The target was a prophage protein, or possibly one domain of it. Its binding site was a largely hydrophobic patch of helices, flanked by a polar loop on one side and the chain's C-terminal tail on the other.

The target sequence: MSTPLKMELLIDGKKQTFTESFIPAGRILDALDLIETDNSDRKLRDVFEERVAFLAKVFTNPLATTEAIWNGFNAIDFDDRTFAIICKVAGVNPKKLQMATTPE

The starting design, a 78-residue minibinder with three helices: SEEEEIINAALYVIFLAQSQVPYIKAGQVPKEKVEELKKDIKEVIKFIEKALKKKFPKNEARLKRLLKALEKLLKAIS

Predicted complex (target, then binder):
């Protein structure tokens, strides 16, 4: 059993989980590009639009449209939820640098 | 490896900051949280600079790119 990528959306009043067990390696590059985009002078709308476009590309189920993603996340946790999914695709561990590599 | 841990920390901080910059510029983030983010960015910058001083870093181009991104973010929220 693999541990597939999952995205839970509210669609028509019901929770629906989208699952991807095969993600082309090119999505790693797409995720890294998204993470490394220059955000020093971007509106929040543009940041979140880029995340939604990426998620619609990664999840191939035809019901996982950009509209469904915008409507299916609770606004309160949209940032955190999309952050976690994108980190998982990119292979980024959400950890601060705390190990034996502290600066001198 | 040490370089891989530094790269991961840089990506994490850059991405975490991604949505915060607009809120910070709008004055909607408490100053204490802005200073905490700046501290995290500065710490990763120091690790990258240390890694780039080593003879033949494995990820030189990637580290330089991440350094530039972090410096730009730090300016944006300062």
């Amino acid at each position: 059993m693999s541990t597939p990528l999952k995205m839970e959306l509210l669609i028509d009043g019901k929770k629906q989980t989208f699952t991807e067990s095969f993600i082309p390696a090119g999505r790693i590059l797409d995720a890294l590009d998204l993470i490394e985009t220059d955000n020093s002078d971007r509106k929040l709308r543009d940041v979140f639009e880029e995340r939604v476009a990426f998620l619609a590309k990664v999840f191939t189920n035809p019901l996982a449209t950009t509209e469904a993603i915008w409507n299916g996340f609770n606004a309160i946790d949209f940032d955190d939820r999309t952050f976690a999914i994108i980190c998982k695709v990119a292979g980024v561990n959400p950890k601060k640098l705390q190990m034996a590599t502290t600066p001198e | 490896s040490e370089e891989e841990e530094i790269i991961n920390a840089a990506l994490y901080v850059i991405f975490l900051a991604q949505s915060q910059v607009p809120y910070i510029k709008a004055g909607q983030v408490p100053k204490e949280k802005v200073e905490e983010l700046k501290k995290d960015i500065k710490e990763v910058i120091k690790f990258i600079e240390k890694a780039l001083k080593k003879k033949f870093p494995k990820n030189e181009a990637r580290l330089k790119r991440l350094l530039k991104a972090l410096e730009k973010l730090l300016k944006a929220i300062s």

Every structure and outcome here came from computation, and nothing was measured.

The binder's first helix lay across the site, with F15 against the target's helices, Q18 at the loop around target N39, and N8 and Y12 along the tail. The second helix also met the tail, and the third reached the loop. Each step made two replacements in the binder and was compared with the parent sequence, the best design up to that point.

Step 1 combined K25Y with F47L, and predicted affinity stayed about the same. Binder position 25 lost its salt bridge to target D41 and its hydrogen bond to the S40 backbone, and simply rested on S40. On the second helix, leucine kept target L97 but no longer reached T101 through P103. These outlying contacts seemed dispensable, though new backbone bonds from binder Q18 may have compensated. Neither replacement was kept.

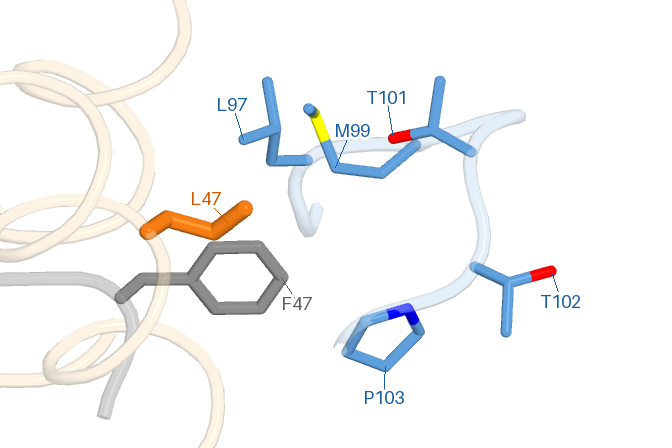
F47L beside target L97, M99 and T101 to P103, with the old side chain in gray, the new one in orange and target residues in blue. Each close-up shows one of several predicted models, with close polar atoms joined by dashes; the text counts only contacts that most of the models share.

Step 2, A9Y with Q18Y, ranked worse and was discarded. Tyrosine 9 touched target L97, as alanine had. Tyrosine 18 lay against target T37, D38 and N39, but lacked glutamine's hydrogen bond to the L34 backbone. Neighboring binder residues lost contacts too, suggesting that one or both rings kept the helix from settling.

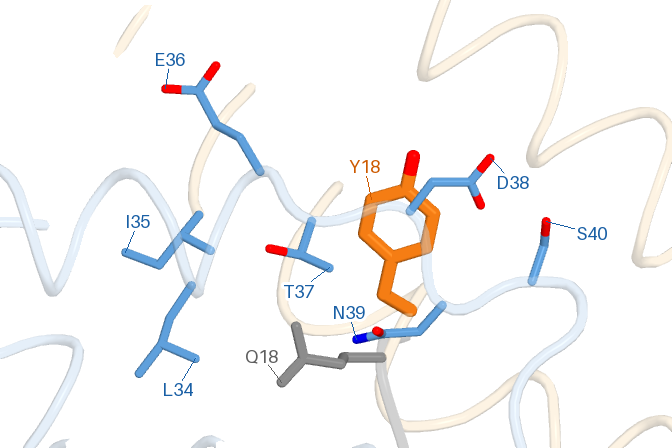
Q18Y beside target residues L34 to S40.

With Q18S and K25R in step 3, computed binding hardly moved. Serine gave up the bond to target L34, but its own backbone bonded to N39. Arginine reproduced lysine's interactions with target S40 and D41, as suited another long, positive side chain. The parent sequence stood.

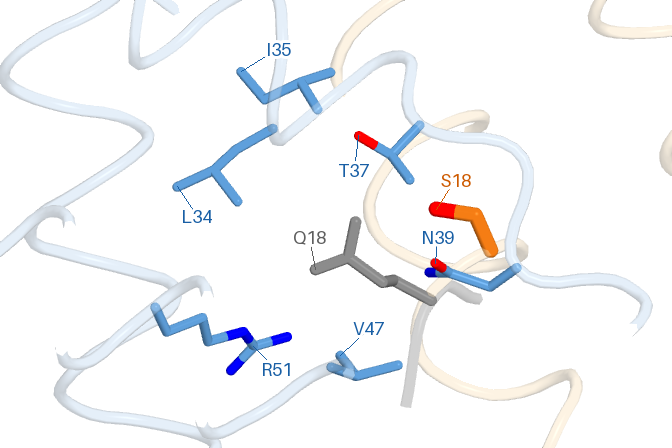
Q18S near target L34, I35, T37 and N39.

F15V and K72N, in step 4, were predicted to destabilize the complex severely. Binder F15 had nestled among target L34, I35, F83, I86, C87 and R51, while K72 had paired with D38. The variant could not be placed reliably on the target, so its contacts offered no explanation. Plausibly, valine was too short to fill the ring's space.

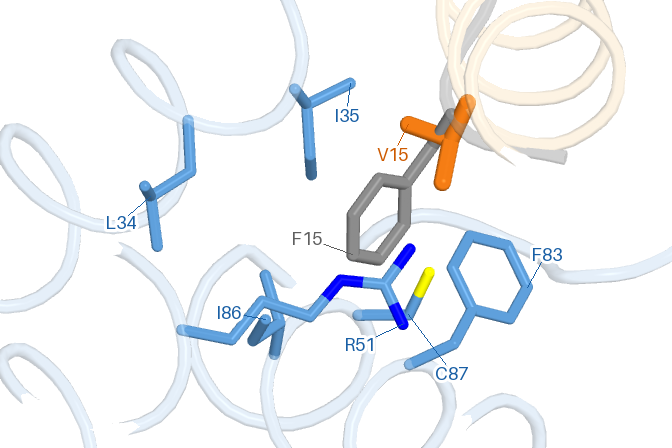
F15V among target L34, I35, R51, F83, I86 and C87.

Step 5 brought E5W and F15G, and predicted affinity decreased sharply. Tryptophan lay against target M99, much as glutamate had. Glycine, having no side chain, only grazed target I35 and F83. An emptied hydrophobic pocket was the likely cost, perhaps compounded by glycine's tendency to loosen a helix. The pair was dropped.

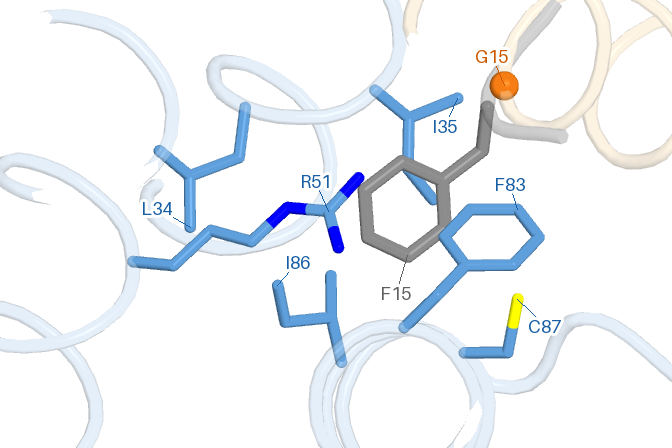
F15G among target I35, F83, I86 and C87.

In step 6, Q18N with A69K was favored by the calculation. Asparagine, one carbon shorter than glutamine, traded the bond to target L34 for hydrogen bonds to the backbone of I35, T37 and N39. A short amide appeared well suited to the exposed peptide groups there. On the third helix, where alanine had made no lasting contact, lysine reached target E36 and bonded to its backbone. Either replacement could have supplied the gain, and both entered the parent sequence.

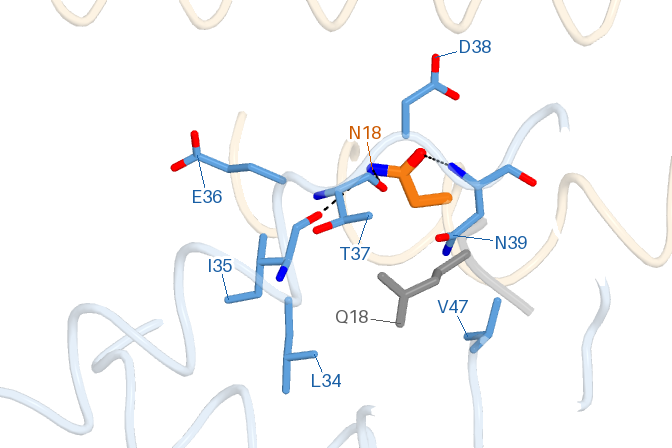
Q18N beside target L34, I35, T37 and N39.

Step 7 paired K25Y with V44W and ranked far worse, leaving the parent sequence in place. Tyrosine again gave up the salt bridge to target D41. Binder V44 had only brushed target L97, whereas tryptophan reached M99, and contacts along the tail shifted, breaking the salt bridge from binder E36 to target K96. Since K25Y had been tolerated in step 1, albeit in another background, the bulky tryptophan was the likelier cause.

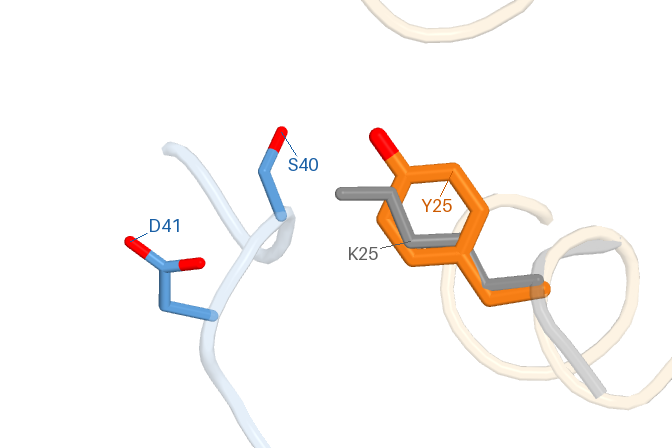
K25Y beside target S40 and D41.

Computed binding went down steeply in step 8, with F15L and A76E. Leucine still touched target I35, F83 and I86 but missed C87 and R51, and binder S19 lost a hydrogen bond to R51. Glutamate 76 settled against target S40, near the acidic D38 and D41. Incomplete filling of the pocket probably mattered, though charge repulsion could have contributed. Neither was retained.

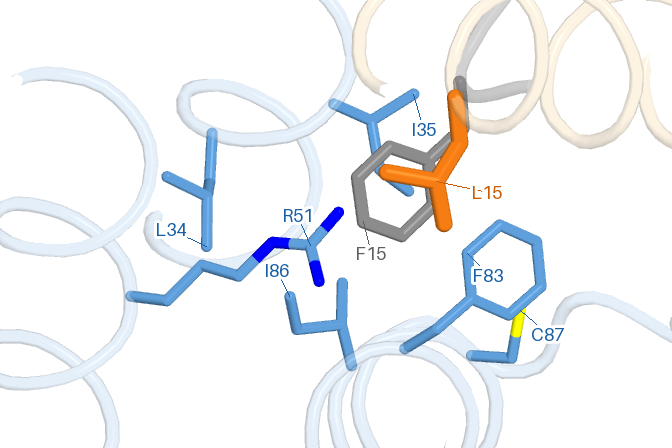
F15L among target I35, R51, F83, I86 and C87.

Step 9 introduced P22L and E43D, and predicted affinity increased. Binder P22 had touched target N39 and L44; leucine touched S40 and L44. Nearby, binder S19 gained contact with target F83, and binder V21 with N39. Exchanging proline for a helix-friendly hydrophobic residue may have seated the first helix better. Binder position 43 had no persistent target contact before or after, making leucine the more plausible source, although it was never tested alone. Both were carried forward.

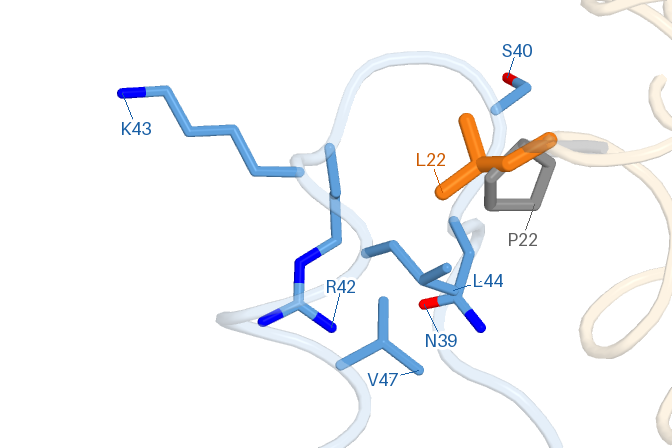
P22L near target N39, S40 and L44.

The calculation strongly disfavored step 10, Y12N with D40Y. Binder Y12 had spanned target F83 and P94 through K96, but asparagine reached only P94. Binder D40 had formed a salt bridge with target K96, and its tyrosine replacement lay on L97 instead. Both changes removed a hold on the tail, so their shares of the loss were unclear. Both were set aside.

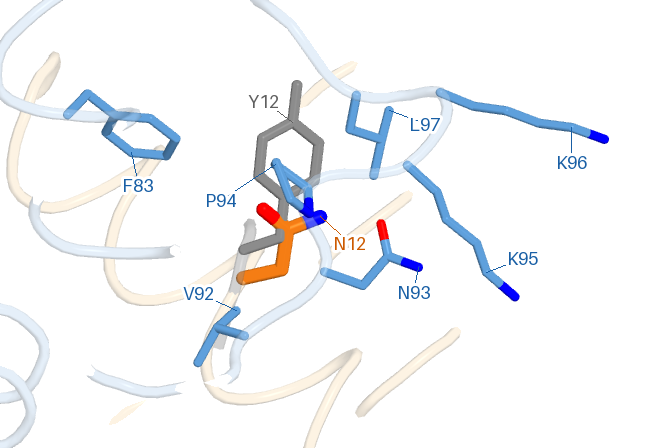
Y12N beside target F83, P94, K95 and K96.

Y23K and R62E ranked level with the parent sequence in step 11 and were not adopted. Binder position 23 exchanged packing on target L44 for a salt bridge with D79, while position 62 lost a glancing contact with L32. Binder K69 also lost its bond to the target E36 backbone. Gains and losses at the rim may have canceled out.

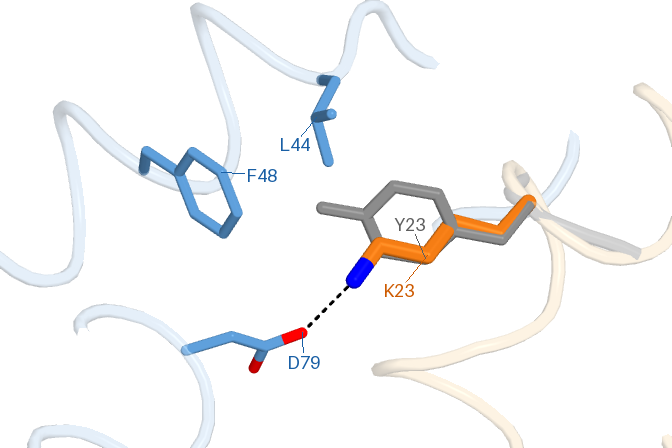
Y23K near target L44, F48 and D79.

Step 12, K72Y with L73I, left predicted affinity essentially unchanged. Tyrosine packed against target D38 in place of lysine's salt bridge, and binder position 73 skimmed D38 with either side chain. Exposed salt bridges compete with water and often contribute little, which may have been true here. The parent sequence was retained.

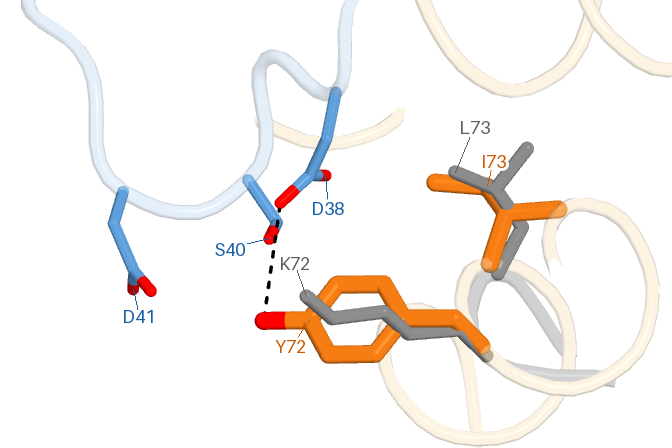
K72Y and L73I beside target D38, S40 and D41.

For F15R with L22S, step 13, the ranking was far worse. No reliable bound arrangement emerged to explain it. Arginine would have brought a positive charge into a hydrophobic pocket bordered by target R51, and serine would have offered target L44 little to pack against. The pair was rejected.

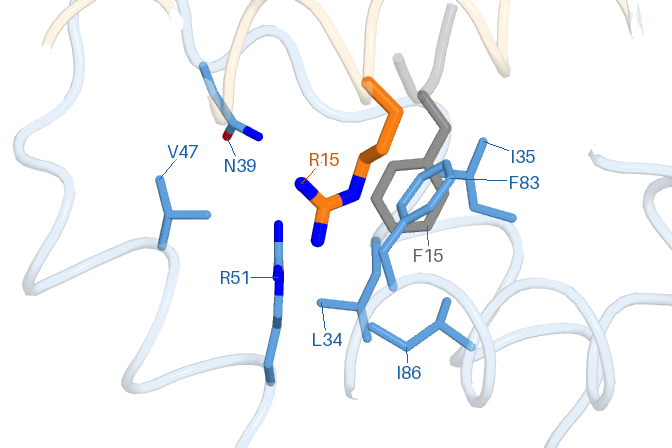
F15R among target I35, R51, F83 and I86.

Step 14 tried N8S and N18R, which were predicted to destabilize the complex greatly. Both binder asparagines had bonded to target backbone, N8 at N93 and N18 along the loop. The variant's position on the target was too uncertain to interpret. Serine may have been too short and arginine too long to preserve those bonds, and neither was kept.

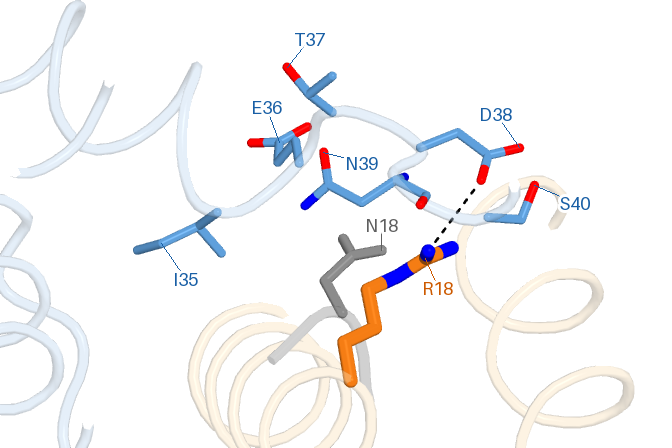
N18R beside target residues I35 to S40.

In step 15, L11R and F15L sent computed binding far down. Binder L11 had packed on target L32, I35, E36 and V92. Arginine formed a salt bridge with that E36 but lost I35. Leucine 15 reached only target I35 and F83, and binder S19 again lost its bond to R51. The new charge pair apparently could not make up for thinner hydrophobic packing, so the parent sequence stayed.

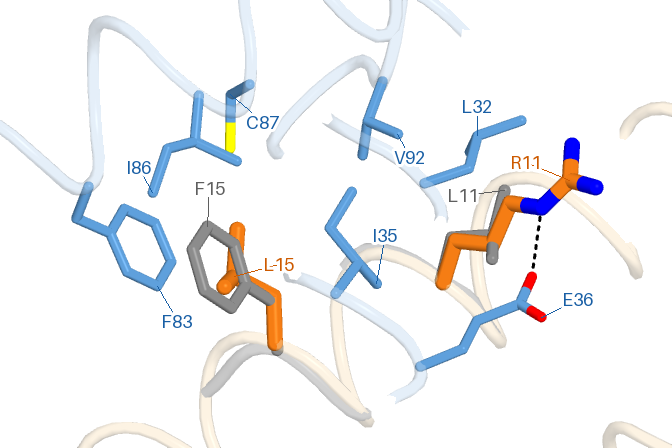
F15L and L11R against target L32, I35, E36, F83 and V92.

N8S returned alongside L16F in step 16, and predicted affinity decreased markedly. Serine scarcely reached target V92 and N93 and lost the backbone hydrogen bond. Binder Y12 and D40 also stopped packing on target K96. Phenylalanine 16 touched target F83, as leucine had. A loosened tail would fit both N8S variants, though crowding by the new ring remained possible. This pair was discarded too.

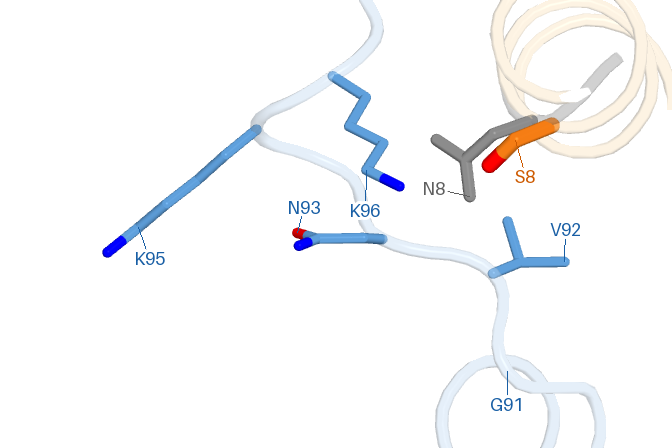
N8S beside target V92, N93, K95 and K96.

Step 17, Y12D with F15Y, was heavily disfavored by the calculation and was not carried forward. It yielded no trustworthy placement from which to read contacts. Aspartate removed the ring that had lain between target F83 and the tail, while tyrosine added a hydroxyl that might have been costly to bury. The two effects could not be separated.

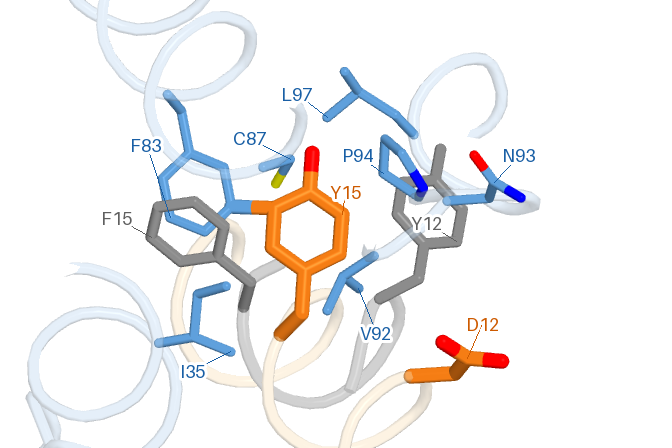
F15Y and Y12D near target I35, F83, C87 and P94.

N18L with L73I, step 18, ranked far worse. Leucine 18 packed on target E36 and D38 and kept the hydrogen bond from its own backbone to N39, but its side chain could not bond to the loop. Binder K25 lost its salt bridge to target D41, and position 73 lost its faint touch on D38. Because L73I had been tolerated in step 12, putting a nonpolar group against this polar loop was the probable cause.

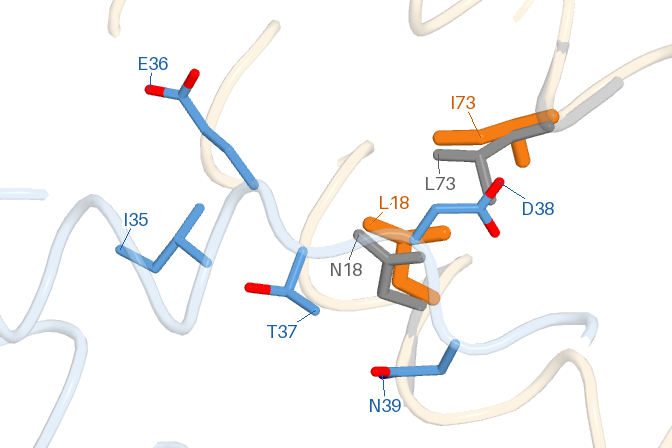
N18L and L73I beside target residues I35 to N39.

The best design overall was therefore the one from step 9, carrying Q18N, P22L, E43D and A69K. It ranked better than the starting design, and its interface was predicted with confidence.

Its sequence: SEEEEIINAALYVIFLANSQVLYIKAGQVPKEKVEELKKDIKDVIKFIEKALKKKFPKNEARLKRLLKKLEKLLKAIS

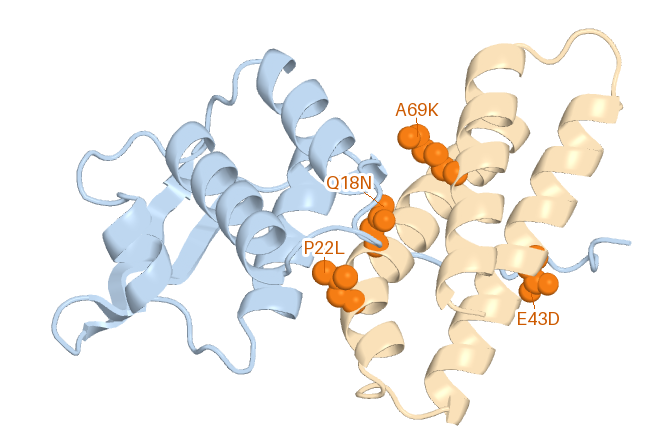
The whole final complex, with the target in pale blue, the binder in pale orange and side chains that differ from the start as orange spheres.

Taken together, the predictions favored an interface carried by the binder's first helix, with phenylalanine at position 15 filling the pocket around target I35, F83, I86 and C87. Every variant with something smaller, charged or hydroxylated there ranked far worse, although each carried a second replacement. Beside it, the favored design kept leucine at 11 against target L32, I35 and V92, tyrosine at 12 against F83 and the tail, and leucine at 22 against L44.

On either side, the predictions favored short amides that bonded to target backbone: binder N8 at N93, and binder N18 at I35, T37 and N39. Serine was tolerated in place of the original Q18, but variants with tyrosine, arginine or leucine at that position ranked worse. Binder K69 against target E36 and binder D40 against target K96 belonged to the favored design, with their separate contributions unresolved, while rim positions such as 23, 25 and 72 appeared more forgiving. The predictions argued against adding bulk at binder position 44, and above all against sacrificing the hydrophobic center or the backbone hydrogen bonds for new contacts at the edge.